Nanobody variants against holo-[acyl-carrier-protein] synthase

The binder covers a patch of strands, an adjoining helix and nearby loops on holo-[acyl-carrier-protein] synthase from Actinomycetota. This surface mixes hydrophobic side chains with charged ones and exposed backbone. All structures and outcomes described here are computed predictions, plausible but untested by experiment.

Target sequence: MNIRTGIDAVDLPRFRLALQRTPQMSRRLFTDDEVQSVAGRPESLAARFCVKEATMKLLGVGLGAVRFQEIETLRLASGAPVLRLSGTAARLARDCGCVEFALSLTHTKLLAIAHVVALIEG

Starting binder, a 118-residue nanobody (VHH): QVQLVESGGGLVQPGGSLRLSCAASGFTVSSNLMTWVRQAPGKGPEWIAVILVSGNIERTDSTKGRFTISRDNAKNTLYLQMTSLKPEDTALYYCAKVDIATLRIAYRGPGTQVTVSS

Computed backbone of the complex, before any changes:
């Protein structure tokens, strides 16, 4: 078993302002399930955006290869975050040999951060 | 070919215990996200427990503490240890291989019936 990781952080005031100025950006970045799971809170959405970026780094791809909505952060009944992939992101994860994901997210007033770890078979 | 075959179900009195087994072939249990699911008559499927490749376990709240998922990597077999059984636990129990990317069931077995009745 090998390990791959991705990490990303965003300036929270800047992210909040971008959402306010361009409301349709939320619809391009997030699924309805993601928005509902955090009740639209900007700091939680920013952390989920960081998960999308971190996951793309983990998979070794950039924008254009996968869509942001293909990489979702949802919650288990326990409240723990879980990664759900679709489309090209799901195929890339299988091609990489990903067999398990783990996430950690946090934020301050100024920063949202996410770390994504994958176990790789092979 | 991928195959999952459950066994160990049957009729048991309330308060009793059962250990369900799921023998897998065509893939390695320890390298995959594995789960037990139950389906009671007239109801939709309910996931019970999942074991990750790391060995970490997640359980549904309704069975937390009574049901324990485990695996035997040498036998390529998944288990569900059930204790303190209740009539509400009466269902068809089946094991499944889950796609870790999409979180959907990729393969499942035909199931083993558990009936809890006095």
């Amino acid at each position: 078993m090998n390990i791959r990781t991705g990490i990303d952080a965003v300036d929270l005031p800047r992210f909040r302002l971008a959402l306010q100025r361009t409301p349709q950006m939320s619809r391009r970045l997030f699924t309805d399930d993601e928005v509902q799971s955090v009740a639209g809170r900007p700091e939680s959405l920013a952390a989920r955006f960081c998960v999308k970026e971190a996951t793309m780094k983990l998979l070794g791809v950039g924008l254009g290869a996968v869509r942001f909505q293909e990489i979702e952060t949802l919650r288990l009944a326990s409240g723990a975050p879980v990664l759900r992939l679709s489309g090209t992101a799901a195929r890339l994860a299988r091609d990489c040999g990903c067999v398990e994901f783990a996430l950690s997210l946090t934020h301050t007033k100024l920063l949202a951060i996410a770390h994504v770890v994958a176990l790789i078979e092979g | 070919q991928v195959q999952l075959v459950e066994s160990g179900g049957g009729l048991v009195q309330p308060g009793g215990s059962l250990r369900l087994s799921c023998a897998a072939s065509g893939f390695t249990v320890s390298s995959n996200l594995m789960t037990w699911v139950r389906q009671a008559p007239g109801k939709g499927p309910e996931w019970i427990a999942v074991i990750l490749v790391s060995g970490n376990i997640e359980r549904t709240d309704s069975t937390k503490g009574r049901f324990t998922i485990s695996r035997d990597n040498a036998k390529n077999t998944l288990y569900l240890q059930m204790t303190s059984l209740k009539p509400e636990d009466t269902a068809l129990y089946y094991c499944a291989k889950v796609d870790i990317a999409t979180l959907r069931i990729a393969y499942r077995g035909p199931g083993t019936q558990v009936t809890v009745s006095s």

Residues are numbered sequentially along each chain, not by an antibody scheme. Each design is compared with the best one so far, called the working design.

If S31D is introduced into the starting binder, binding is predicted to weaken sharply. S31, in CDR1, hydrogen bonds to target E121, whereas the aspartate variant has no reliable bound arrangement. Repulsion between two negative charges is a likely cause. S31 stays.

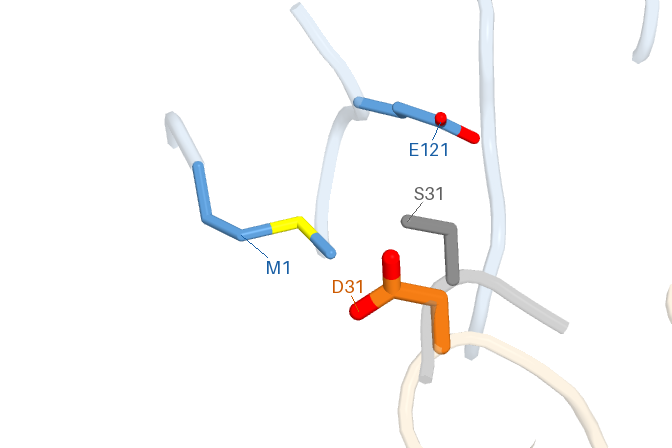
S31D near target M1 and E121, with the old side chain in gray, the new one in orange and target residues in blue. Each close-up shows one of several predicted models, with close polar atoms joined by dashes; only those that persist from model to model count as bonds in the text.

With I100L in place, the binder is expected to fall far short of the working design. I100, in CDR3, rests against target V99, but with leucine the binder cannot be placed with confidence. The two side chains are the same size, which suggests that shape matters here. The change is dropped.

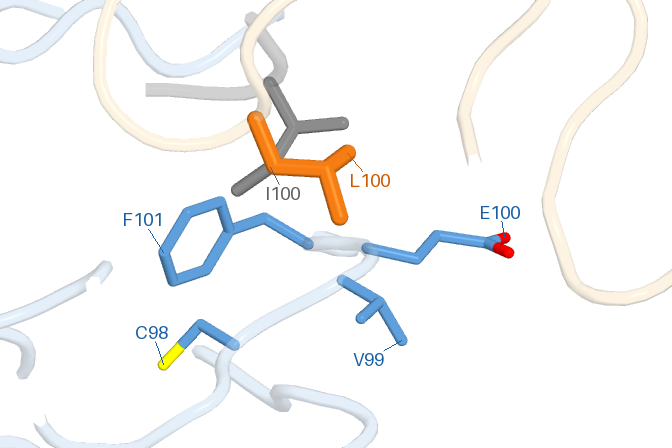
I100L, overlaid on the earlier design's pose, with target C98, V99, E100 and F101.

The prediction for I100V is stronger binding. Valine keeps the contact with target V99 while being one carbon smaller. Like isoleucine, it branches at the beta carbon, next to the backbone, and it may fit a tight space more comfortably. V100 enters the working design.

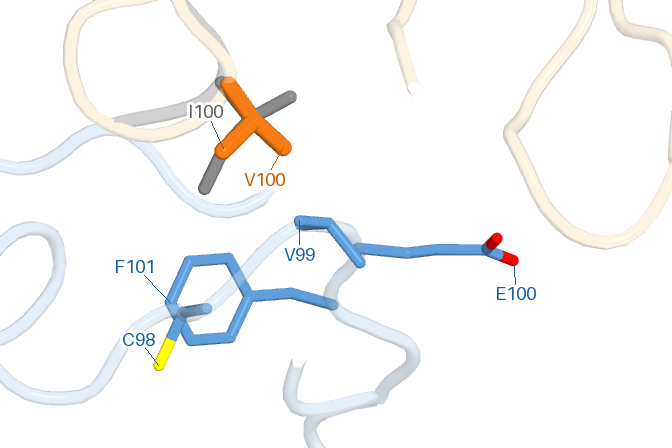
I100V beside target C98, V99, E100 and F101.

If V53A is introduced, predicted binding stays about the same. This CDR2 position loses its packing against target V99 but keeps its backbone hydrogen bond to target E100. Elsewhere, binder S31 regains its bond to target E121 and binder V100 meets target F101, which may offset the loss. V53 is retained.

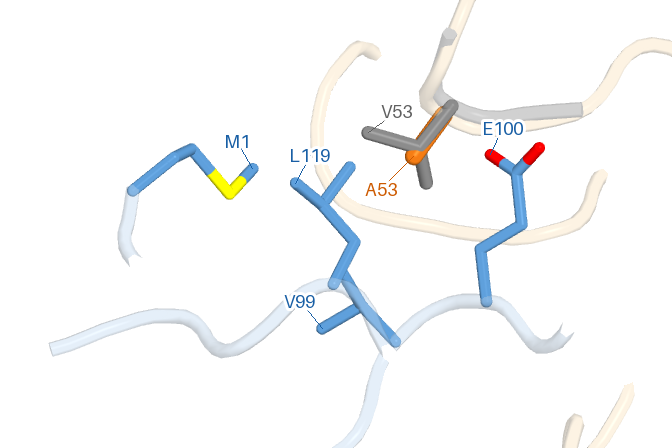
V53A with target M1, V99, E100 and L119.

With A101V in place, the binder is predicted to outperform the working design. A101, in CDR3, makes a backbone-to-backbone hydrogen bond with target L85 and lies against target L85 and A90. Valine preserves all of this and also reaches A93 on the target helix, probably filling more of a hydrophobic hollow. V101 is carried forward.

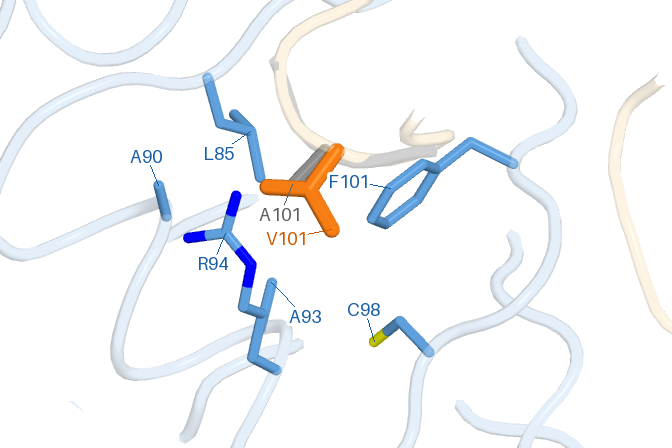
A101V among target L85, A90, A93, R94, C98 and F101.

The expectation is that D99W weakens binding. D99, in CDR3, forms a salt bridge with target R94, while tryptophan finds no lasting partner. Binder V101 picks up contact with R94, but that apparently cannot replace the charge pair. D99 stays.

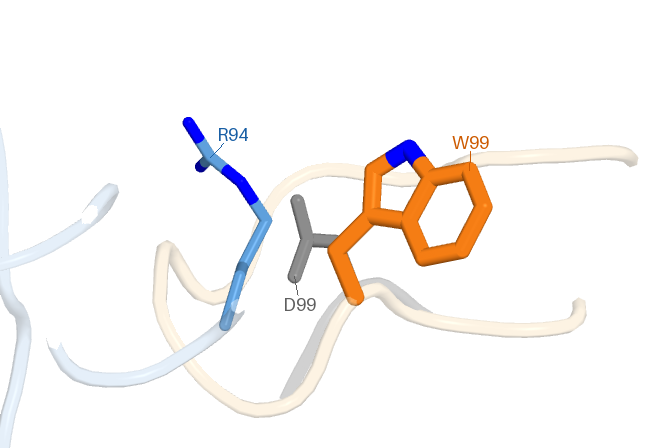
D99W and target R94.

If L52F is introduced, binding is predicted to improve. Both side chains at this CDR2 position lie against target E100, and the flat ring may cover the glutamate's carbon atoms better. Binder E58 also gains contact with target A80, and binder V101 with target R94, so part of the benefit may be indirect. F52 joins the working design.

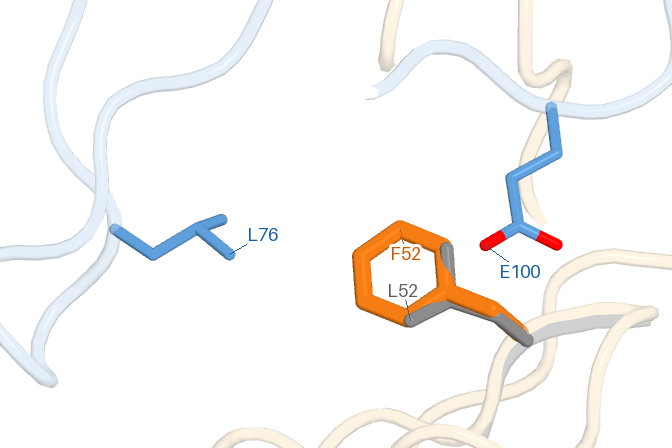
L52F near target L76 and E100.

With F52Q in place, the binder roughly matches the working design in predicted binding. Glutamine leans on target E100 as phenylalanine does, so an aromatic ring does not seem essential. F52 is kept.

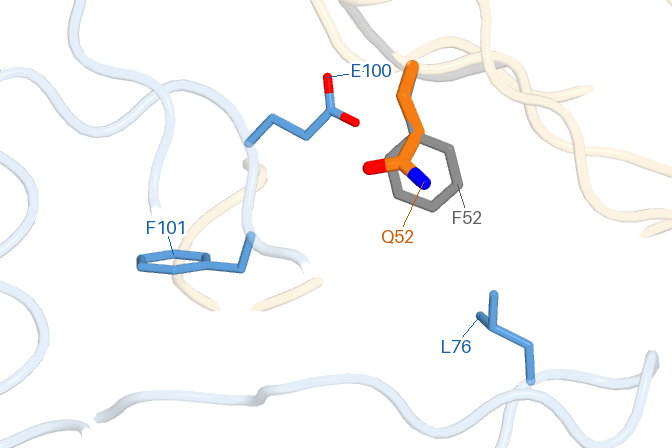
F52Q with target L76, E100 and F101.

The prediction for V100M is much weaker binding. Methionine still touches target V99, but binder V53 loses its own contact with that residue. The longer side chain plausibly crowds a spot that CDR2 and CDR3 share. V100 stays.

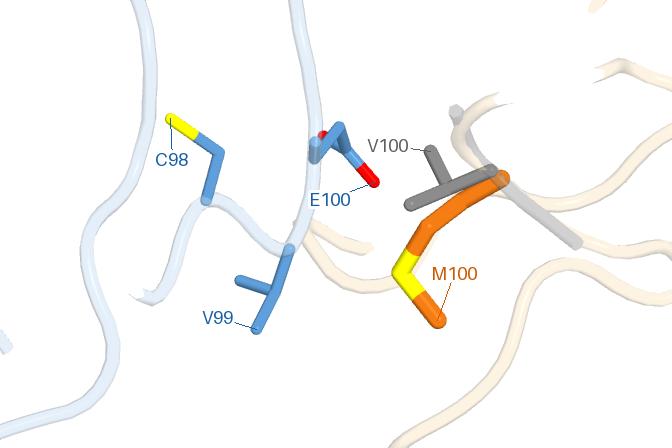
V100M beside target C98, V99 and E100.

If V50W and T102I are introduced together, binding is expected to improve. V50, in CDR2, only grazes target L76, whereas the much larger tryptophan settles against target L76 and A77. Position 102, in CDR3, just brushes target R84, L85, A90 and R94 as either threonine or isoleucine. The clearer difference in contacts is at position 50, but neither change is tested alone, so the gain belongs to the pair. Both are carried forward.

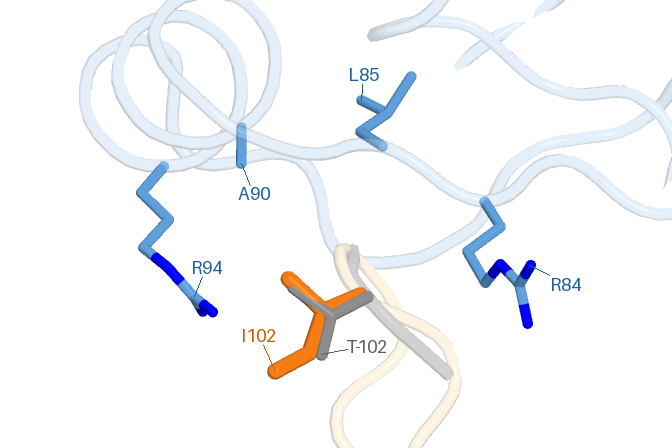
T102I with target R84, L85, A90 and R94.

With D99E in place, the binder is predicted to perform about as well as the working design. Glutamate maintains the salt bridge to target R94, and binder V53 adds a contact with target L119. The negative charge appears to matter more than the exact reach. D99 is retained.

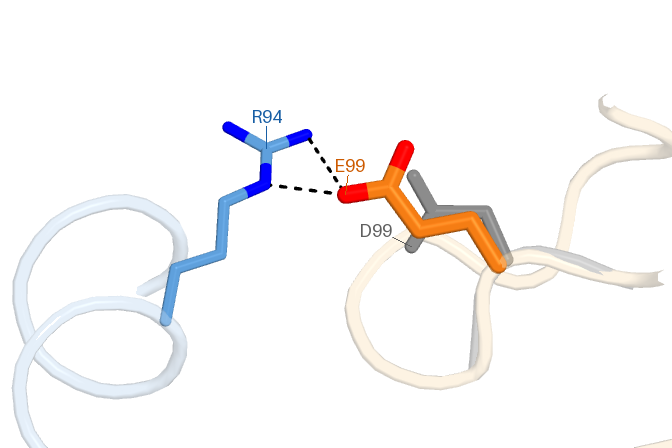
D99E and target R94.

The expectation is that F52T leaves binding largely unchanged. Threonine keeps the packing against target E100 and adds a hydrogen bond to it, while binder W47 gains contacts with target L76, A77 and S78. In exchange, binder W50 leaves target A77, binder E58 stops packing against target S78, and binder V53 loses its backbone bond to target E100. These shifts seem to cancel, and F52 stays.

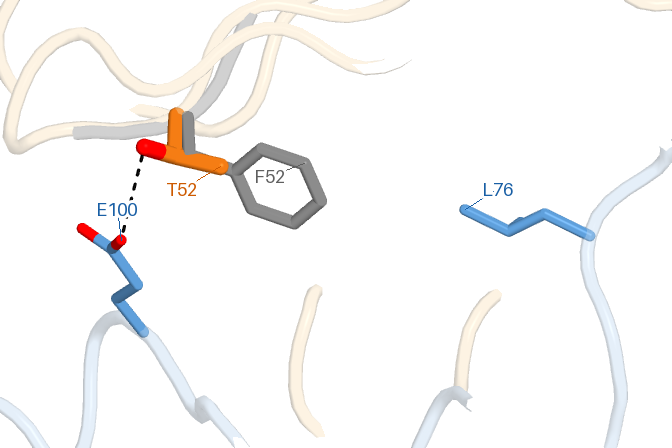
F52T near target L76 and E100.

If S54K is introduced, predicted binding weakens greatly. S54, in CDR2, hydrogen bonds to target E100 through both its backbone and its hydroxyl. Lysine makes neither bond and lies against target L119 instead, while binder V53 shifts its packing from target V99 to E100. A positive charge might seem suited to a glutamate, but the short serine's geometry appears to count for more. S54 is kept.

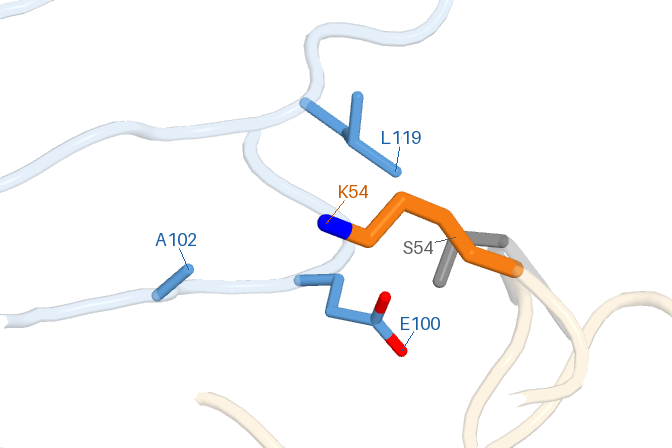
S54K with target E100, A102 and L119.

With D99R in place, the binder is predicted to underperform the working design by a wide margin. Where aspartate pairs with target R94, arginine leaves the complex without a dependable structure. Facing R94 with another positive charge probably adds repulsion to the loss of the salt bridge. The change is dropped.

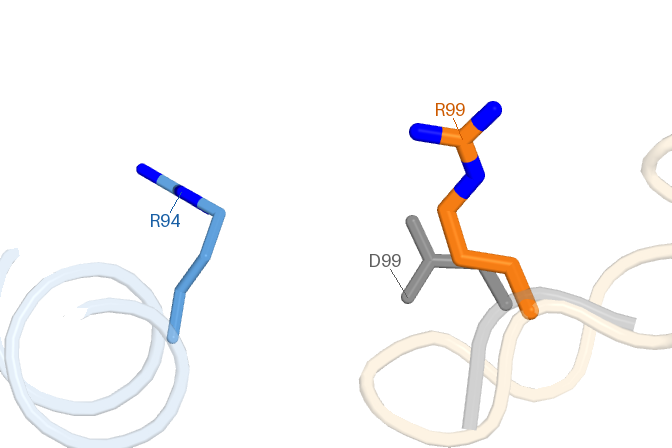
D99R and target R94.

The prediction for F52I is far weaker binding. Isoleucine still contacts target E100, but binder W50 trades target A77 for V82, and binder E58 loses its packing against target S78 and A80. The contacts do not fully explain so large a drop, since threonine is also beta-branched, shares some of these losses and is tolerated. F52 stays.

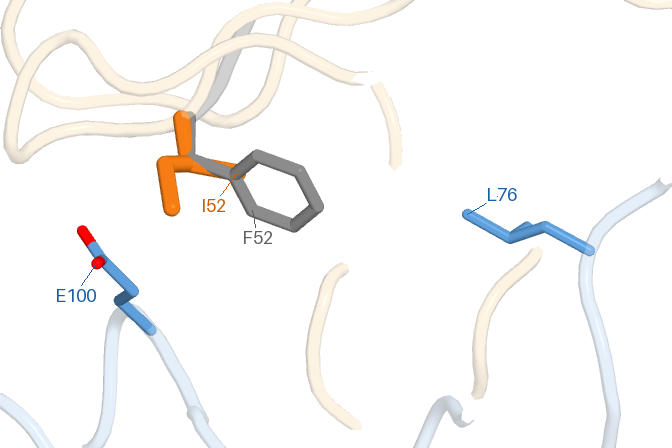
F52I near target L76 and E100.

If V100L is introduced, binding is expected to weaken severely. Leucine touches target E100 and F101 as well as V99, yet binder V53 loses its hold on V99, as it does with methionine. The extra contacts may reflect crowding more than a good fit. V100 is retained.

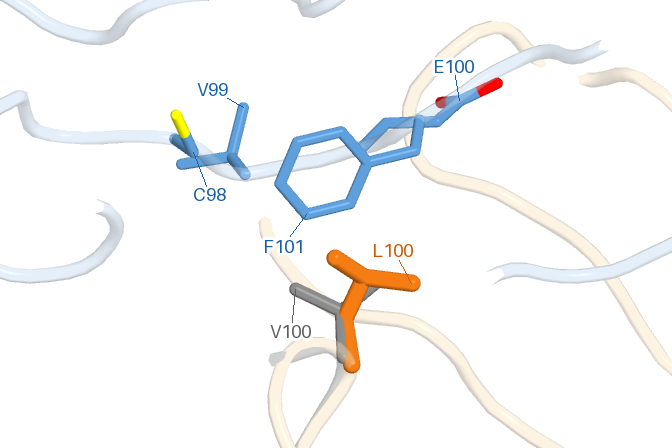
V100L beside target C98, V99, E100 and F101.

The best design in the series carries V50W, L52F, I100V, A101V and T102I. It is predicted to bind far better than the starting binder, and its interface is modelled with confidence.

Final sequence: QVQLVESGGGLVQPGGSLRLSCAASGFTVSSNLMTWVRQAPGKGPEWIAWIFVSGNIERTDSTKGRFTISRDNAKNTLYLQMTSLKPEDTALYYCAKVDVVILRIAYRGPGTQVTVSS

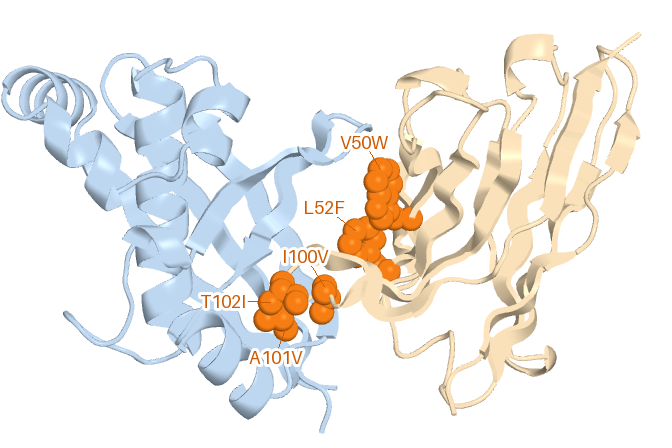
The whole final complex, with the target in pale blue, the binder in pale orange and side chains that differ from the start as orange spheres.

Against this target, the predictions favor an interface carried by CDR2 and CDR3. In CDR3, they favor aspartate or glutamate at binder position 99 to pair with target R94, and a compact beta-branched side chain at 100, preferably valine, against target V99. Valine at 101 fits against the target helix while its backbone bonds to target L85. Binder L103 covers target V82 and R84, though no alternative is tested there.

In CDR2, the predictions favor serine at 54 for its hydrogen bonds to target E100, and phenylalanine at 52 against the same residue, with glutamine or threonine doing about as well. Position 53 bonds through its backbone and accepts valine or alanine. Tryptophan at 50, over target L76 and A77, is favored together with isoleucine at 102. Binder E58, never varied, contacts target L76, S78 and A80.

The binder side chains to avoid, according to the predictions, are aspartate at 31 and arginine at 99, which each face a like charge, along with tryptophan at 99, leucine or methionine at 100, lysine at 54 and isoleucine at 52.